The nanobody covered a surface of a NUDIX hydrolase from Alphaproteobacteria made up of one face of a helix, the neighbouring strands and a proline-containing loop.

Target sequence: MGDRKNTVQHAALPFRMTETGPQILLVTSRETRRWIIPKGWSKKNVEPHEMAAIEAFEEAGVRGKVKKKAVGEYRYDKRLDDGSTITCDVSVFPLEVSTELPDWPERTQRDRRWFPPAEAAMVISEPGLVDIFQKLAVKWED

Starting nanobody: QVQLQESGGGLVQAGGSLRLSCAASGSISSFYFTGWYRQAPGKQREFVAISSISSLFYAGSVKGRFTISRDNAKNTVYLQMNSLEPEDTAVYYCNVANGPDDYWGQGTQVTVSA

Every structure and effect on binding came from a predictive model, not from measurement. Residues were numbered sequentially along each chain, not by an antibody scheme.

At the start, binder CDR1 and CDR2 lay against the target helix around I54 and F57, while CDR3 engaged target R63. Binder framework residue F47 rested on target D103, W104 and P105.

Y32→F with F33→W, applied to CDR1, yielded a tighter predicted binder and became the parent sequence. Without its hydroxyl, binder residue 32 kept target E50 and exchanged A53 for I54. The tryptophan met target I54, F57 and R63 as before, perhaps covering them more fully, though neither mutation was tested alone.

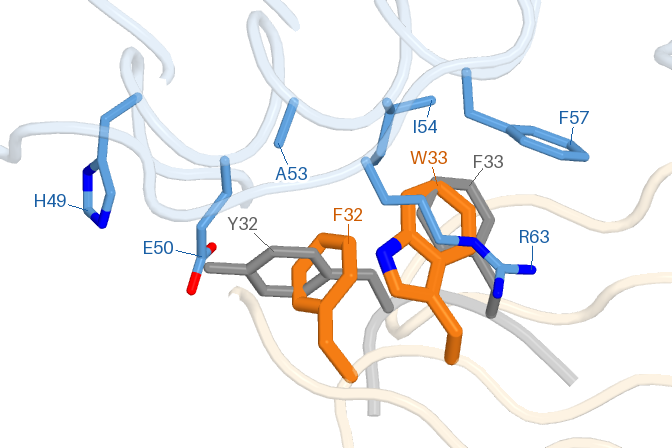
Y32→F and F33→W near target E50, I54, F57 and R63, with old side chains gray, new ones orange and target residues blue. These views use one predicted model apiece and draw its polar contacts as dashes; the text counts only contacts that most of the models share.

Tried N95→D with G99→L in CDR3; binding dropped, per model. The aspartate turned a hydrogen bond with target R63 into a salt bridge. The leucine reached target E50, A53 and V66 but gave up the glycine's backbone hydrogen bond to target S98, a loss that may have outweighed the gains.

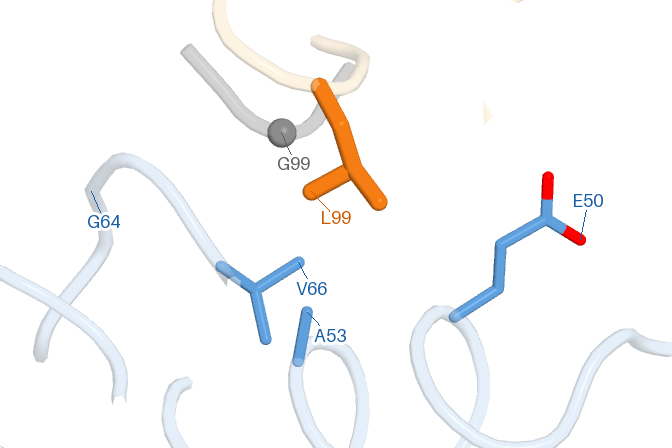
G99→L near target E50, A53 and V66, with the old binder laid onto the new pose.

The variant S54→V with A97→Y was logged as likely far looser than the parent sequence. Both small residues had only grazed the target. The CDR2 valine now packed against target K43, V46, M51 and I54, while the CDR3 tyrosine met target A53 and hydrogen-bonded to the G64 backbone. These added contacts did not explain the drop.

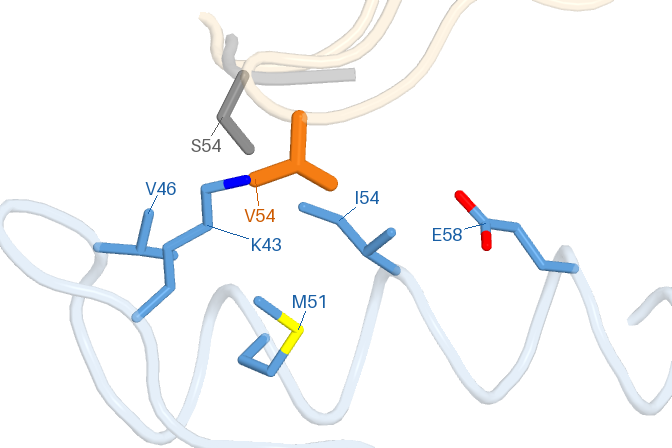
S54→V near target K43, V46, M51 and I54.

S55→K with A97→S yielded predicted binding about equal to that of the parent sequence, which was kept. In CDR2, the lysine lost the serine's hydrogen bond to target K43 and found no steady partner. The new CDR3 serine sat more firmly on target R63, possibly compensating.

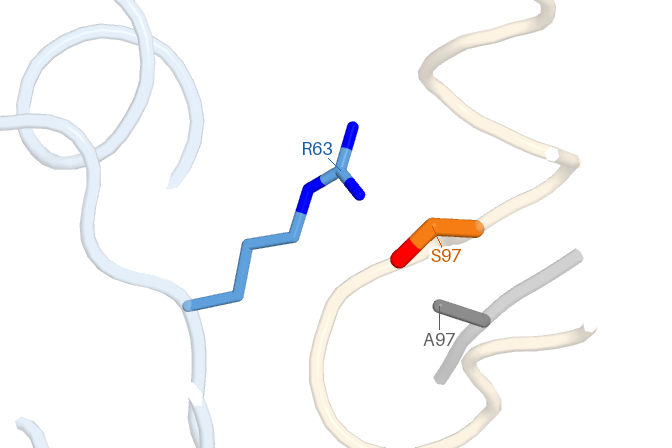
A97→S beside target R63.

Tried S52→Y with P100→L; modelled binding rose, and both were carried forward. The CDR2 serine had touched only target I54, whereas the tyrosine spread over E50, A53 and I54, a flat ring plausibly suiting this helical face. In CDR3, leucine packed against target K65, which proline had only brushed. Either mutation could have supplied the gain.

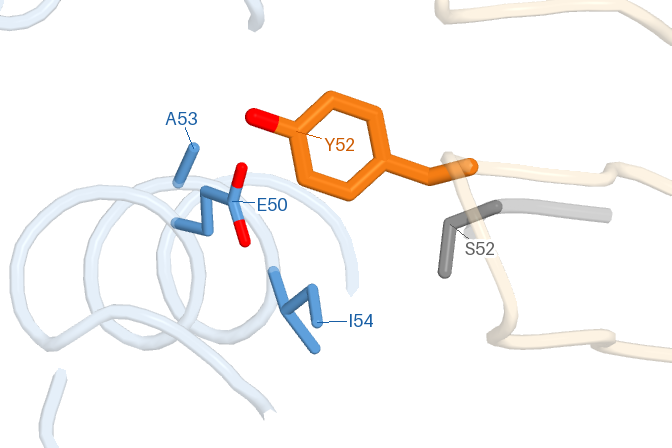
S52→Y against target E50, A53 and I54.

The entry for F57→K with A97→Q read far looser than the parent sequence, by prediction. Binder F57 in CDR2 had bridged target I54, F57, E58 and P105; lysine kept only E58, through a salt bridge. The glutamine hydrogen-bonded to target R63, S98 and T99. The new polar bonds apparently could not replace broad aromatic packing.

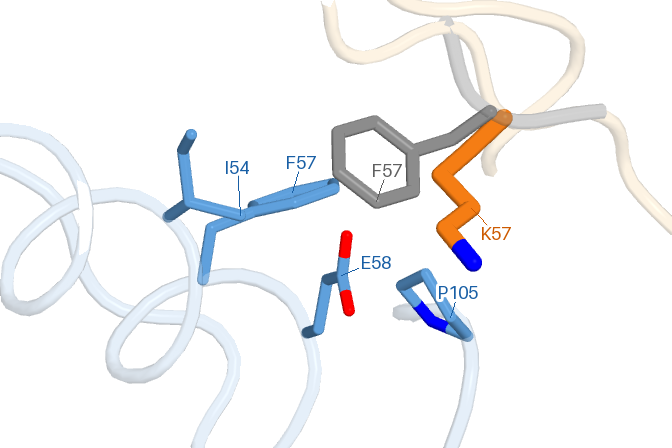
Binder F57→K near target I54, F57, E58 and P105.

F32→I with W33→F gave a tighter computed binder and became the parent sequence. Binder residue 32 had no steady target contact before or after. The restored F33 kept target F57 and R63 and added L101, while binder Y52 gained target F57. The smaller ring may have fitted better alongside Y52, but its effect was not isolated.

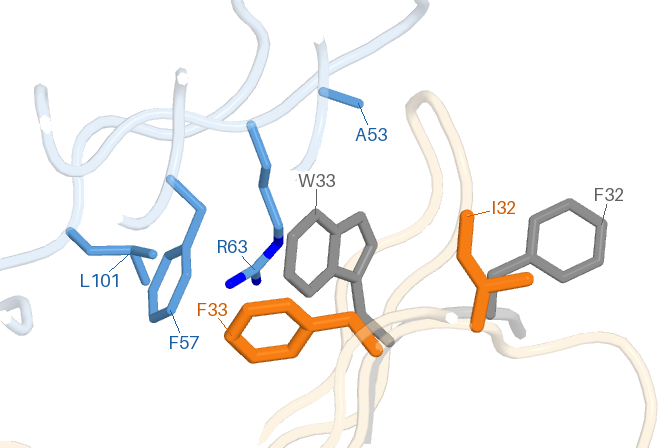
F32→I and W33→F near target A53, F57, R63 and L101.

Tried N95→I with A97→V; binding held steady, per model, and the parent sequence stayed. The isoleucine lost the hydrogen bond to target R63 and only skimmed L101, while valine lay against R63 as alanine had. That bond seemed dispensable, or was offset by new packing elsewhere on target T99 and P102.

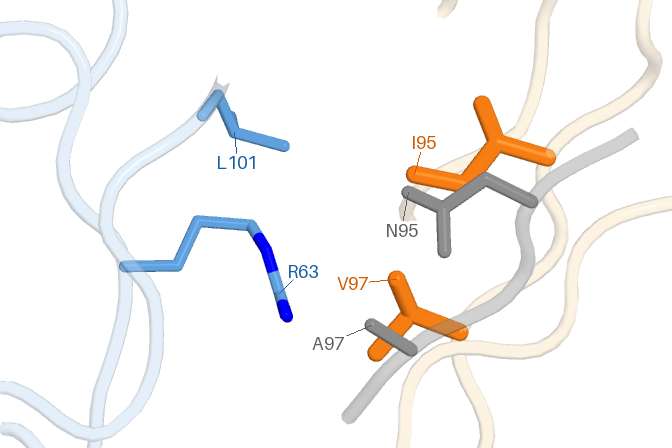
N95→I and A97→V near target R63 and L101.

The CDR2 variant Y52→W with S55→D was logged with far weaker predicted binding. Binder Y52 had covered target A53, I54 and F57, and S55 had grazed I54. The variant could not be placed reliably, so an oversized ring or an unwelcome charge near the acidic helix remained guesses.

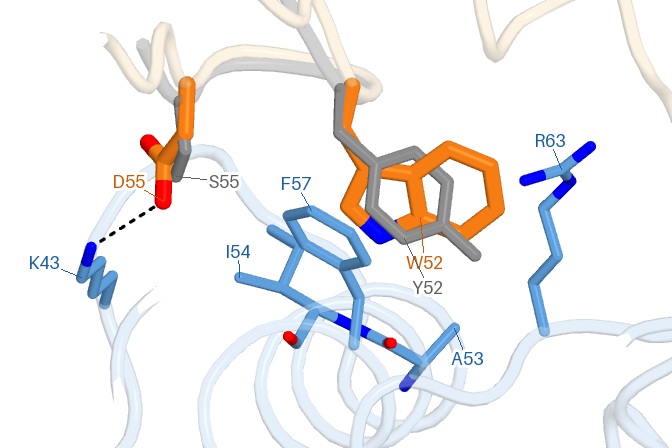
Y52→W and S55→D with target K43, A53, I54 and F57.

I50→L with Y52→Q, applied to CDR2, yielded a much looser predicted binder with an uncertain pose. Both original residues had packed against target F57. Losing the aromatic ring, or changing the branching at binder position 50, may have disrupted that hydrophobic cluster.

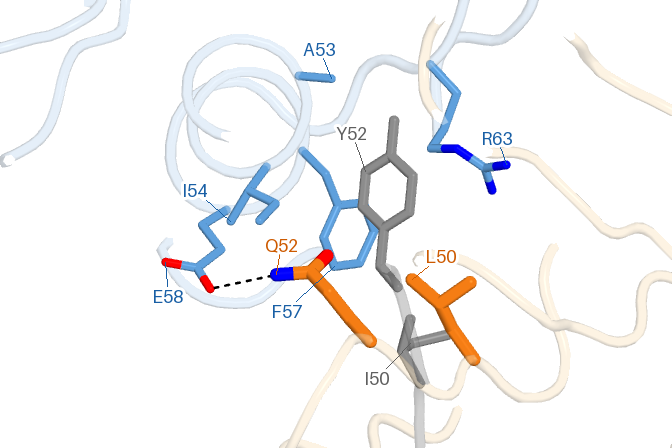
I50→L and Y52→Q with target A53, I54 and F57.

Tried F33→R with I50→R; modelled binding fell steeply, and no dependable pose emerged. Both hydrophobic residues had touched target F57, with F33 also on target R63 and L101. Two positive charges were probably costly to bury so near the target's arginine.

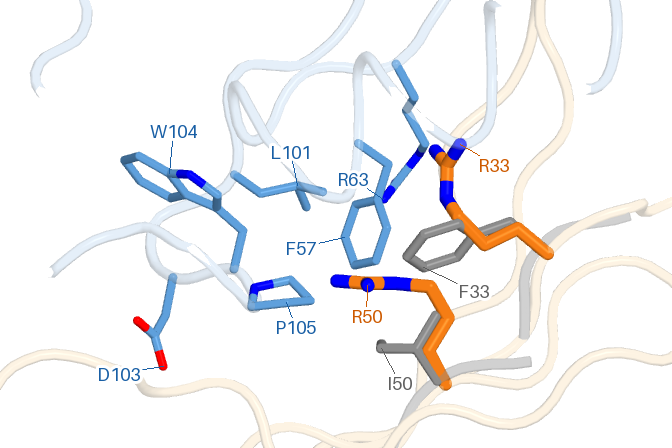
F33→R and I50→R near target F57, R63 and L101, with the variant laid onto the earlier pose.

S54→G with D102→E was entered as looser than the parent sequence, by prediction. Glycine shed light contacts with target V46 and I54. The longer CDR3 acid kept the salt bridge to target R63 but lost the hydrogen bond to T99. The pose shifted and binder F47 let go of target D103, which may have contributed.

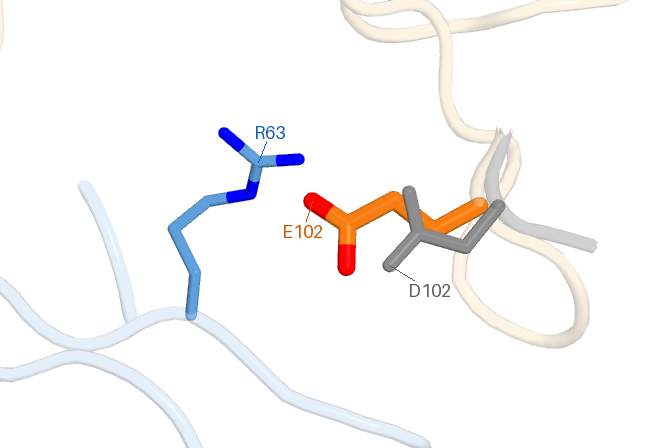
D102→E beside target R63, with the old binder laid onto the new pose.

F57→M with D102→E yielded a far looser computed binder, again in a shifted pose. Methionine left the target helix and touched only the loop at D103, W104 and P105. Glutamate again held target R63 without T99. The steeper fall than in the previous variant suggested a cost for losing the binder's ring.

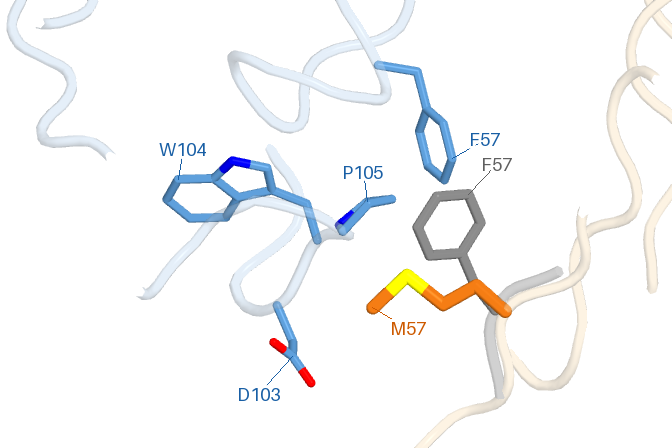
Binder F57→M near target F57, D103, W104 and P105, with the old binder laid onto the new pose.

Tried I50→E with G99→D; binding dropped sharply, per model. The glutamate stayed on target F57 and formed a salt bridge with R63. The aspartate met target K65, but the backbone hydrogen bond to target S98 disappeared. Burying a carboxylate or losing glycine's flexibility may have cost more than the salt bridge returned.

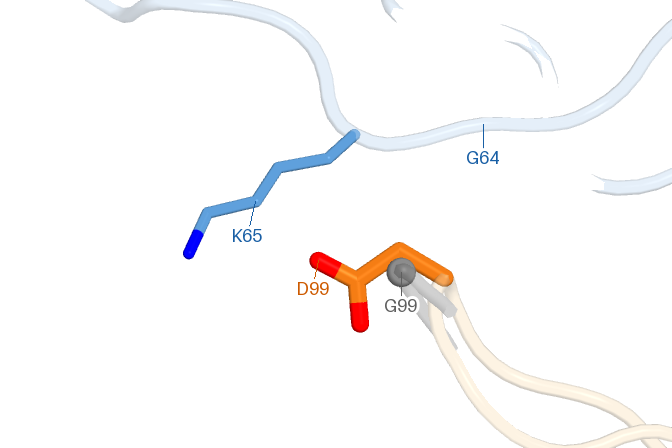
G99→D near target G64 and K65.

The variant I53→L with L100→R was logged as likely on par with the parent sequence and was not kept. Binder residue 53 retained target I54 and exchanged E50 for K43. The arginine reached target V66 and K68 and hydrogen-bonded to the V66 backbone, but lay near the like charge of K65. The pose shifted, and gains and losses seemingly cancelled.

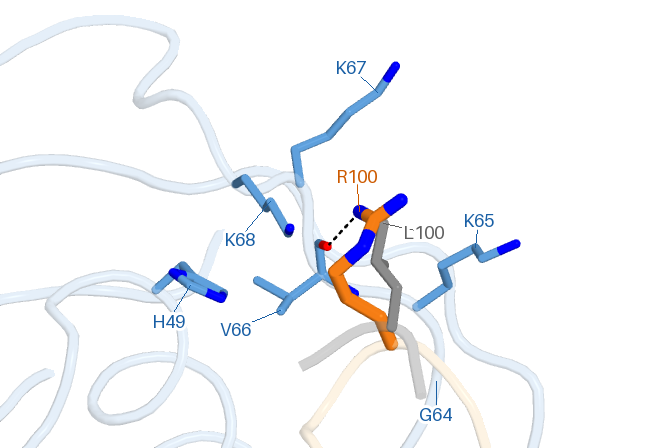
L100→R near target K65, V66 and K68, with the old binder laid onto the new pose.

F33→W with D102→I yielded a far looser predicted binder. Tryptophan touched the same target F57, R63 and L101 as phenylalanine. Isoleucine rested on target S98, forfeiting both the R63 salt bridge and the T99 hydrogen bond. Since W33 had been tolerated earlier, losing the acid seemed the likelier cause.

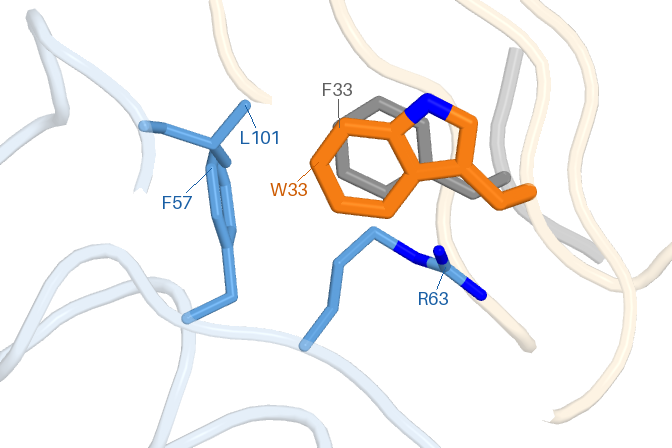
F33→W near target F57, R63 and L101.

The best design came from the seventh variant and differed from the start by Y32→I, S52→Y and P100→L. It was predicted to bind far better than the starting nanobody, with a confidently modelled interface.

Final sequence: QVQLQESGGGLVQAGGSLRLSCAASGSISSFIFTGWYRQAPGKQREFVAISYISSLFYAGSVKGRFTISRDNAKNTVYLQMNSLEPEDTAVYYCNVANGLDDYWGQGTQVTVSA

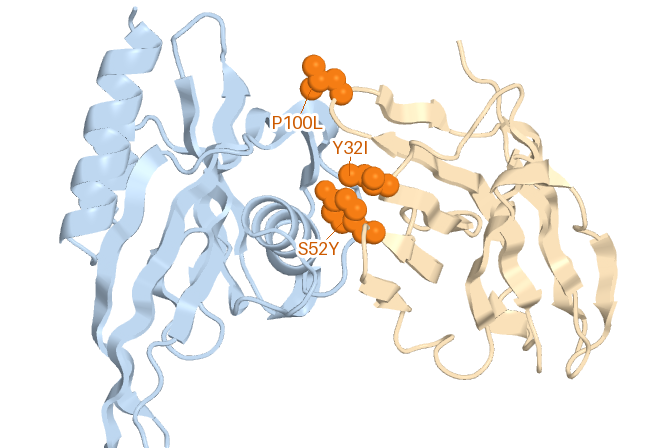
The final complex, with the target pale blue, the binder pale orange and side chains that differ from the start as orange spheres.

The predictions favored a hydrophobic cover over target I54 and F57, built from an aromatic ring at binder position 33, isoleucine at 50, tyrosine at 52 and phenylalanine at 57. Beside it, they favored binder D102, whose short acidic side chain engaged both target R63 and T99, and glycine at binder position 99. Binder L100 lay on target K65, and the unmutated framework residues Y37, R45 and F47 held the target loop from P102 to P105.

Binder positions 32, 53, 95 and 100 appeared more permissive, and position 97 tolerated small side chains. Because mutations came in pairs, individual effects remained inferences, but the predictions argued against charge at binder positions 33, 50 and 57, large residues at 97, and replacing Y52, G99 or D102, even when a new salt bridge or extra packing came in exchange.